User: Which surface of this bacterial universal stress protein does the minibinder cover at the start?

Target: MGWKGYTDTRERIFGEVADQVIRHAPCDLLLLKIAEEKQFRRCLFPTAGGPHAQLAAEFLNVLGKAFEMEVTASYVVPPGASEDQRSEAERWIEKTLVHFDVTLPLETQLIEAESVAGGLALASRDCDLVVIGAAKEPLFRKMLLGEIPEKVARHSPASVLVVKRYEGTVKSLFKRLMG

Starting binder: MEVEVIPSDPRIEYEIERNPDGSITVTIKYGDKESIIVIDGNEIVVAMPPRDDGKNLRFIFELEGNVIKIFVPVKKN

In silico complex, binder last:
Amino acid sequence: MGWKGYTDTRERIFGEVADQVIRHAPCDLLLLKIAEEKQFRRCLFPTAGGPHAQLAAEFLNVLGKAFEMEVTASYVVPPGASEDQRSEAERWIEKTLVHFDVTLPLETQLIEAESVAGGLALASRDCDLVVIGAAKEPLFRKMLLGEIPEKVARHSPASVLVVKRYEGTVKSLFKRLMG
Amino acid sequence: MEVEVIPSDPRIEYEIERNPDGSITVTIKYGDKESIIVIDGNEIVVAMPPRDDGKNLRFIFELEGNVIKIFVPVKKN
């Protein structure tokens, strides 16, 4: 039981020290929750593009070779998605694929589900590892990684690697220096 | 649980601290680069300097009984 909450209003994903590092370190972050299966042969990689997903793909190029992984790049669409919705999802997957090494065994998949986090958690039952980027913009200030990555890390039976690219303290420094 | 750091280069500096919540923080410095590793049961957080050329430190974790060994090789040549 690695992931658990500390608050009376919502479940905390990490302990106090890890939480402080994730919130404040001016660094790229790799956050790994290890499940019982230690061999990472089948990886689910949900992606909507963006800088976190790009960094995650770069790590997968290394991990995929080390563990001889098969990677499934995926995107969640609603049940009964139109051809336009499916085409847009495939375009988002394609935007991420340019970052993968051509030698890595890679498949693509559209996952039909009413909820993104639920669909990913269900799909992860067939995988040893989920690699997912942190949210581009957290919807709520209290979230460390974003709603979808946090729910997947909490509920997936697979190991989960969350990748967060450092987006800078430039805005904070800029606010202070504009005085 | 115990943590050992095994640096491959004498310029690698490190500190190991047990935190009040039971986790272990390892700080590793090499030149102007600093990495932080927090270990809490089956959860590991690695904070690394933003990548600019692939010259970041590498970490190899080895579990031996109750000891986590962290090998810190430096990319050479």

Reply: It lies along an exposed strand edge, target Asp28 to Ile34, and touches the neighboring helices. Binder Asn42, Ile44, Val46 and Met48 pair with that edge through backbone hydrogen bonds. All structures and binding outcomes here are computed, with no experiment behind them.

User: True or false: the binder with Asn42Gln and Ala47Val is predicted to bind less tightly than the starting incumbent.

Reply: True, so the incumbent stays. Binder Asn42 hydrogen-bonds to target Ile34, and binder Ala47 rests against target Cys27. Larger side chains may crowd the pairing, but the variant has no reliable pose to show it.

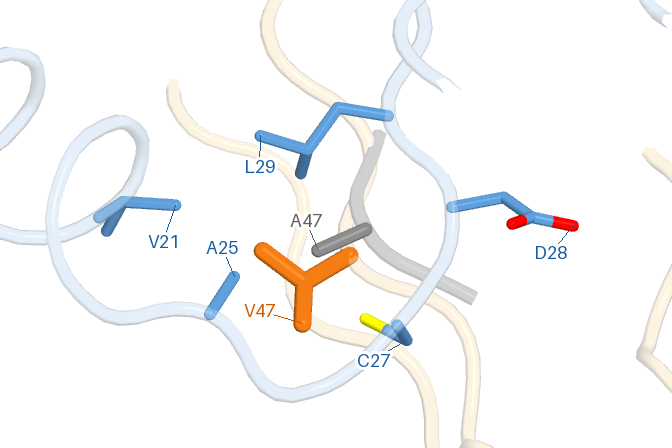
Ala47Val near target Cys27 and Leu29, with the old side chain gray, the new one orange and target residues blue. These views use one predicted model apiece and draw its polar contacts as dashes; the text follows the consensus of the predictions, so the two can differ.

User: Tell me if Val45Met with Met48Tyr compromises binding.

Reply: No, predicted binding is about the same, and the incumbent remains. Binder Val45 contacts target Phe14, Ile22 and Leu31, while binder Met48 lies on target Leu30 and Phe59. The replacements can still offer nonpolar surface, though their placement is uncertain.

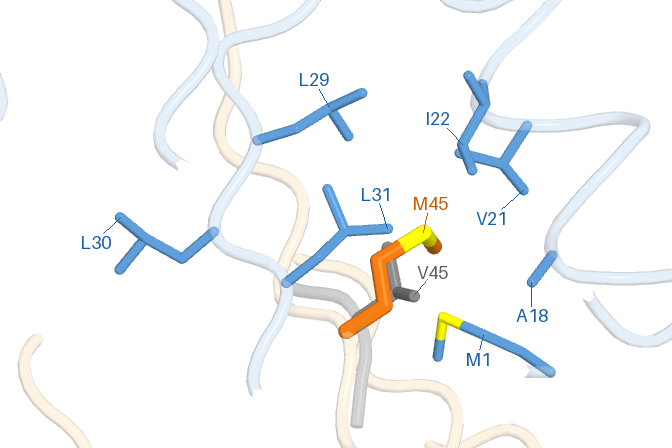
Val45Met near target Ile22 and Leu31.

User: Is the variant with Ser23Glu, Asn42Lys and Ile44Ala a stronger binder?

Reply: No, it is predicted to be weaker and is dropped. Binder Ser23 only grazes target Val17, whereas binder Asn42 and Ile44 both press on target Ile34. Alanine may leave that hydrophobic residue uncovered, but three simultaneous changes and no trustworthy pose leave the cause open.

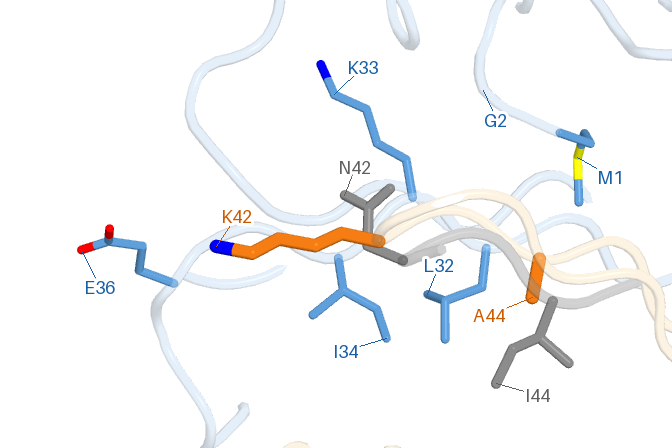
Asn42Lys and Ile44Ala near target Leu32 and Ile34.

User: Do Asp40Lys, Pro50Gln and Arg58Tyr together improve or spoil binding?

Reply: They improve predicted binding and enter the incumbent. Binder loop position 50 moves from target Tyr166 to Val170, and binder Ala47 leaves target Cys27. In the binder's strands, position 40 still only brushes the target, and position 58 has no lasting contact before or after. These contacts don't explain the gain.

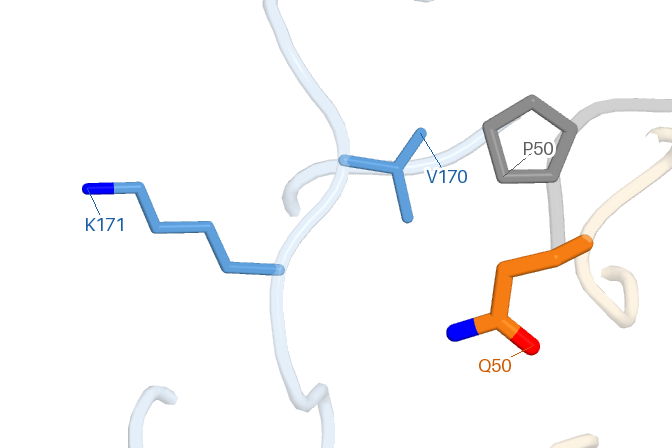
Pro50Gln near target Val170 and Lys171, with the old binder overlaid on the new pose.

User: True or false: Glu43Pro with Ile44Ala binds less tightly in the model.

Reply: True, far less tightly, so the incumbent stands. Binder Glu43 lies against target Phe14 and Lys33, and binder Ile44 pairs with target Leu32. No dependable pose emerges. Proline could distort the pairing strand, while alanine removes hydrophobic bulk.

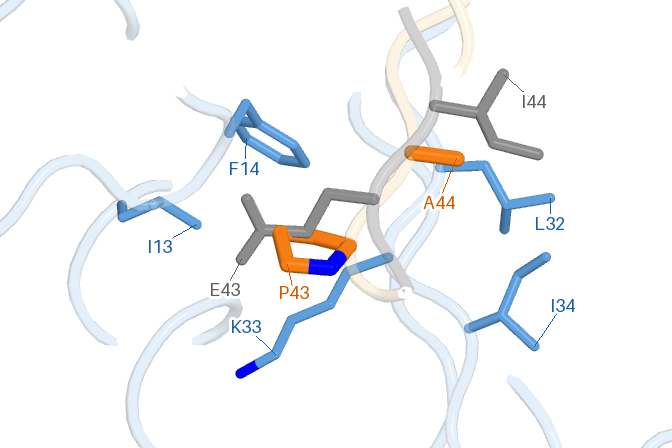
Glu43Pro and Ile44Ala near target Phe14, Leu32 and Ile34.

User: Tell me if Pro73Val compromises binding.

Reply: It doesn't; predicted binding strengthens greatly, and valine is kept. Neither residue steadily touches the target. Elsewhere, binder Ile60 gains target Phe67, binder Phe61 gains target Leu32, and the binder's Gly65 backbone hydrogen-bonds to target Glu37. Valine suits a strand better than proline, so it may help the binder's sheet settle against the target.

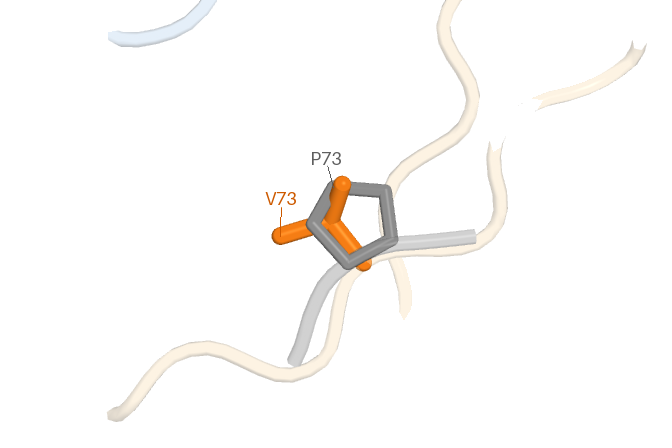
Pro73Val with the old binder overlaid on the new pose and no target residue close enough to draw.

User: Is the Leu63Lys variant a stronger binder?

Reply: Yes, it is predicted to be stronger and becomes the incumbent. Like leucine, this strand lysine leans on target Ile34. Binder Ile60 gains target Val62, while binder Asn42 loses a hydrogen bond to target Ile34. The nearby acidic target loop may favor a positive charge, though no salt bridge appears here.

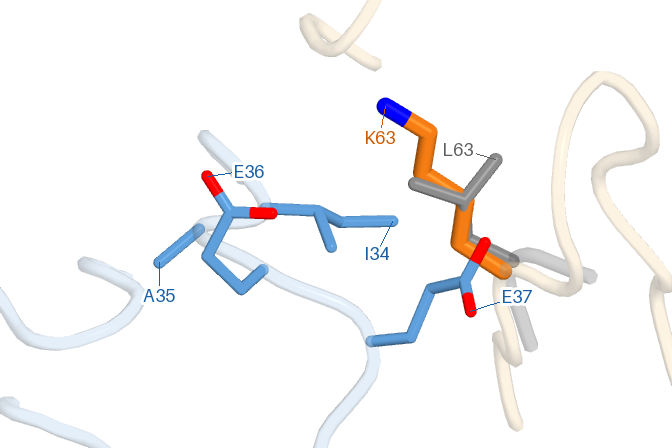
Leu63Lys near target Ile34, Glu36 and Glu37.

User: Does Glu62Arg tend to improve or spoil binding?

Reply: It spoils predicted binding badly and is discarded. Binder Glu62 rests on target Phe67, but arginine finds no steady partner. Binder Tyr58 and Ile60 also lose contact with target Glu58 and Val62, respectively. The longer, oppositely charged side chain may unsettle this strand's fit against the target helix.

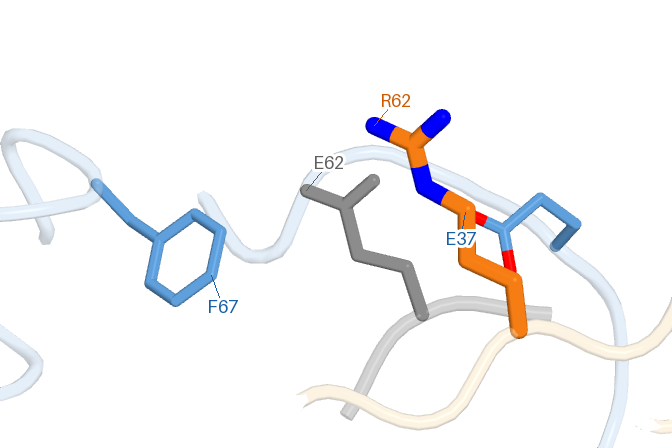
Glu62Arg near target Glu37 and Phe67.

User: True or false: Glu43Ile with Phe61Ala is expected to bind less tightly.

Reply: False; it is predicted to bind more tightly, and both carry forward. Binder position 43 keeps target Phe14 and adds Lys33. Where binder Phe61 pressed on target Leu32, alanine only skims Leu32, Ile34 and Phe40. The pose shifts: binder Phe59 reaches target Leu30, binder Ile60 reaches target Phe40, and binder Asn19 leaves target Val17. Isoleucine may suit the nonpolar contact and alanine may make room, but neither is tested alone.

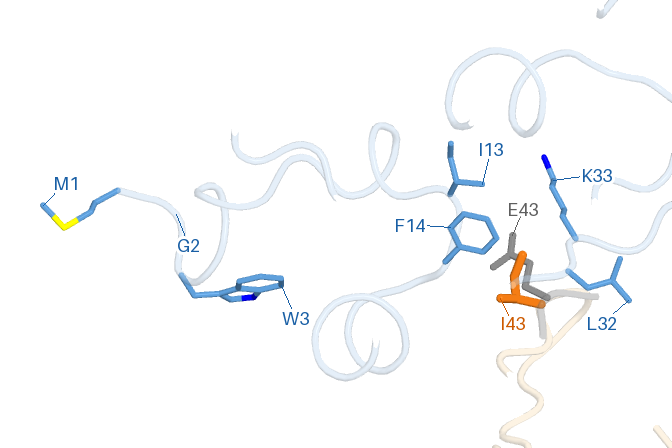
Glu43Ile near target Phe14 and Lys33.

User: Tell me if Tyr58Arg with Glu62Leu compromises binding.

Reply: Yes, severely in the prediction, so neither is kept. Binder Tyr58 now hydrogen-bonds to target Glu58 and covers target Phe59, Val62 and Leu63; arginine merely grazes Val62. Binder Glu62 lies on target Gln39 and Phe40, contacts that leucine lacks. The pose shifts back toward target Val17. Either loss could be responsible.

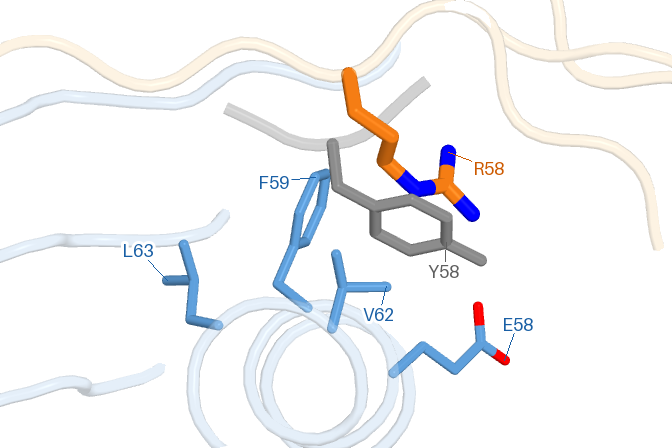
Tyr58Arg near target Glu58, Phe59, Val62 and Leu63.

User: Is the variant with Asn42Gln, Met48Thr and Lys63Trp a stronger binder?

Reply: No, it is predicted to be far weaker, and the incumbent holds. Binder Asn42 bonds to target Ile34, binder Met48 covers target Asp28, Leu30 and Phe59, and binder Lys63 now forms a salt bridge with target Glu36. Threonine has less reach and tryptophan has no charge, but without a credible pose the blame can't be divided.

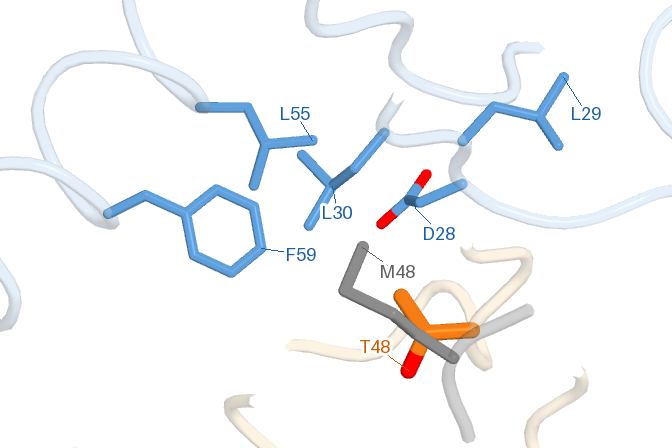
Met48Thr near target Asp28, Leu30 and Phe59.

User: Would Val73Ser improve or spoil binding?

Reply: It greatly spoils predicted binding, so valine stays. By this step binder Val73 contacts target Phe67, which serine fails to do. The pose shifts, breaking the salt bridge from binder Arg51 to target Glu58 and the packing of binder Val46 on target Leu30. Valine beats both serine and proline, suggesting that hydrophobicity and strand preference help here.

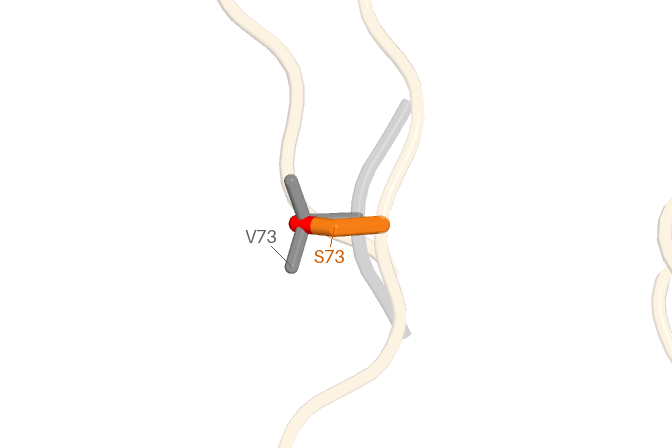
Val73Ser with the old binder overlaid on the new pose and no target residue near enough to show.

User: True or false: Lys63Leu is predicted to bind less tightly.

Reply: False; modelled binding is roughly equal, and the incumbent keeps lysine. Leucine still touches target Glu36 but forms no salt bridge. Binder Gly65 loses its bond to target Glu37, while binder Asn42 gains packing on target Ile34. Despite lysine's earlier advantage, its charge seems dispensable in this pose.

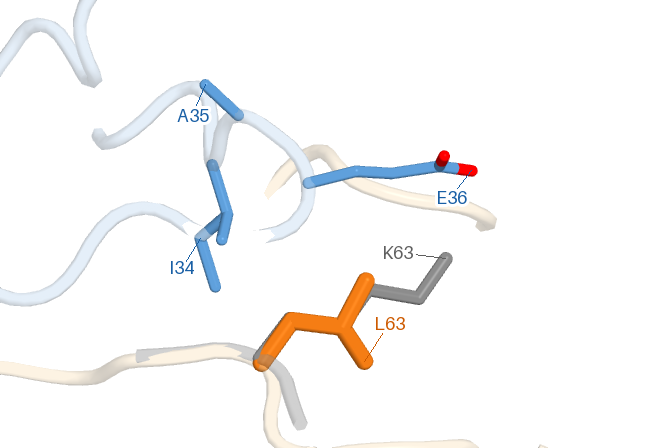
Lys63Leu near target Ile34 and Glu36.

User: Tell me if Glu62Asp compromises binding.

Reply: Yes, predicted binding weakens, and glutamate stays. Aspartate keeps target Phe40 but loses Gln39. Binder Gly65 also lets go of target Glu37, and binder Val73 of target Phe67. The charge is unchanged, so reach or strand preference probably matters too.

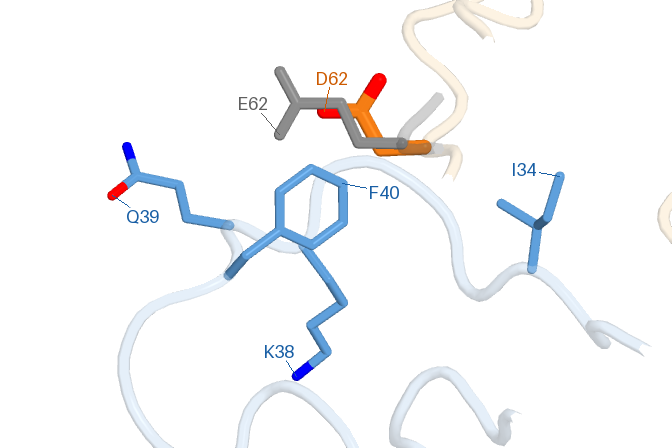
Glu62Asp near target Gln39 and Phe40.

User: Is the variant with Ile44Val, Phe59Met and Ile60Glu a stronger binder?

Reply: No, it is predicted to be much weaker and is set aside. The pose changes. Binder Val44 keeps the backbone bond to target Leu32 but loses isoleucine's packing on Leu32 and Ile34. Binder position 59 loses target Leu30, and position 60 loses target Phe40, Leu63 and Phe67. A charge in that hydrophobic patch is plausibly costly, though this step doesn't isolate it.

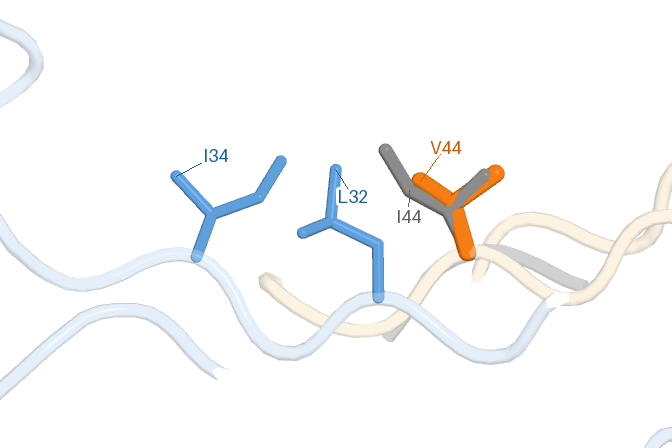
Ile44Val near target Leu32 and Ile34.

User: Which design is best overall?

Reply: The one carrying Asp40Lys, Glu43Ile, Pro50Gln, Arg58Tyr, Phe61Ala, Leu63Lys and Pro73Val. It has a confidently modelled interface and is predicted to bind far better than the start.

Final binder: MEVEVIPSDPRIEYEIERNPDGSITVTIKYGDKESIIVIKGNIIVVAMPQRDDGKNLYFIAEKEGNVIKIFVVVKKN

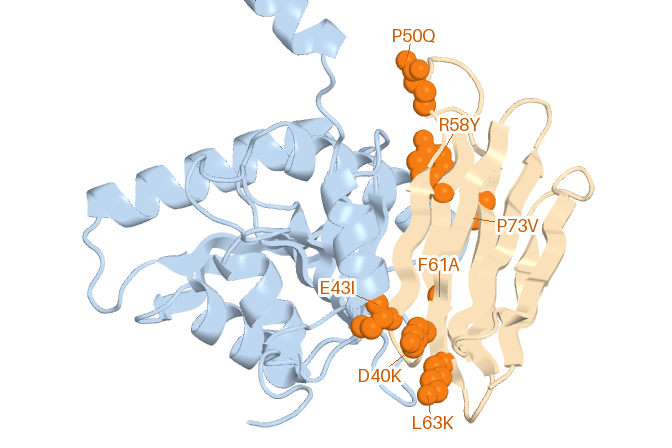
The final complex, with the target pale blue, the binder pale orange and side chains that differ from the start as orange spheres.

User: What does this target want from a binder?

Reply: The predictions favor a strand that pairs with target Asp28 to Ile34 through binder positions 42, 44, 46 and 48, with nonpolar side chains at 43 to 46 and a long one at 48.

Beside that strand, they favor hydrophobic cover: binder Phe59 on target Leu30, and binder Ile60, Phe71 and Val73 around target Phe67. Binder Tyr58 offers the target helix both a ring and a hydrogen bond, and binder Arg51 pairs with target Glu58. Glutamate fares best at binder position 62, position 61 can be small alongside Ile43, and position 63 accepts lysine or leucine in the final pose.

They disfavor proline or serine at binder position 73 and arginine or aspartate at 62. Less certainly, since these come only in combinations, avoid proline in the pairing strand, smaller residues at 44 or 48, replacing Asn42, and a charge at 60.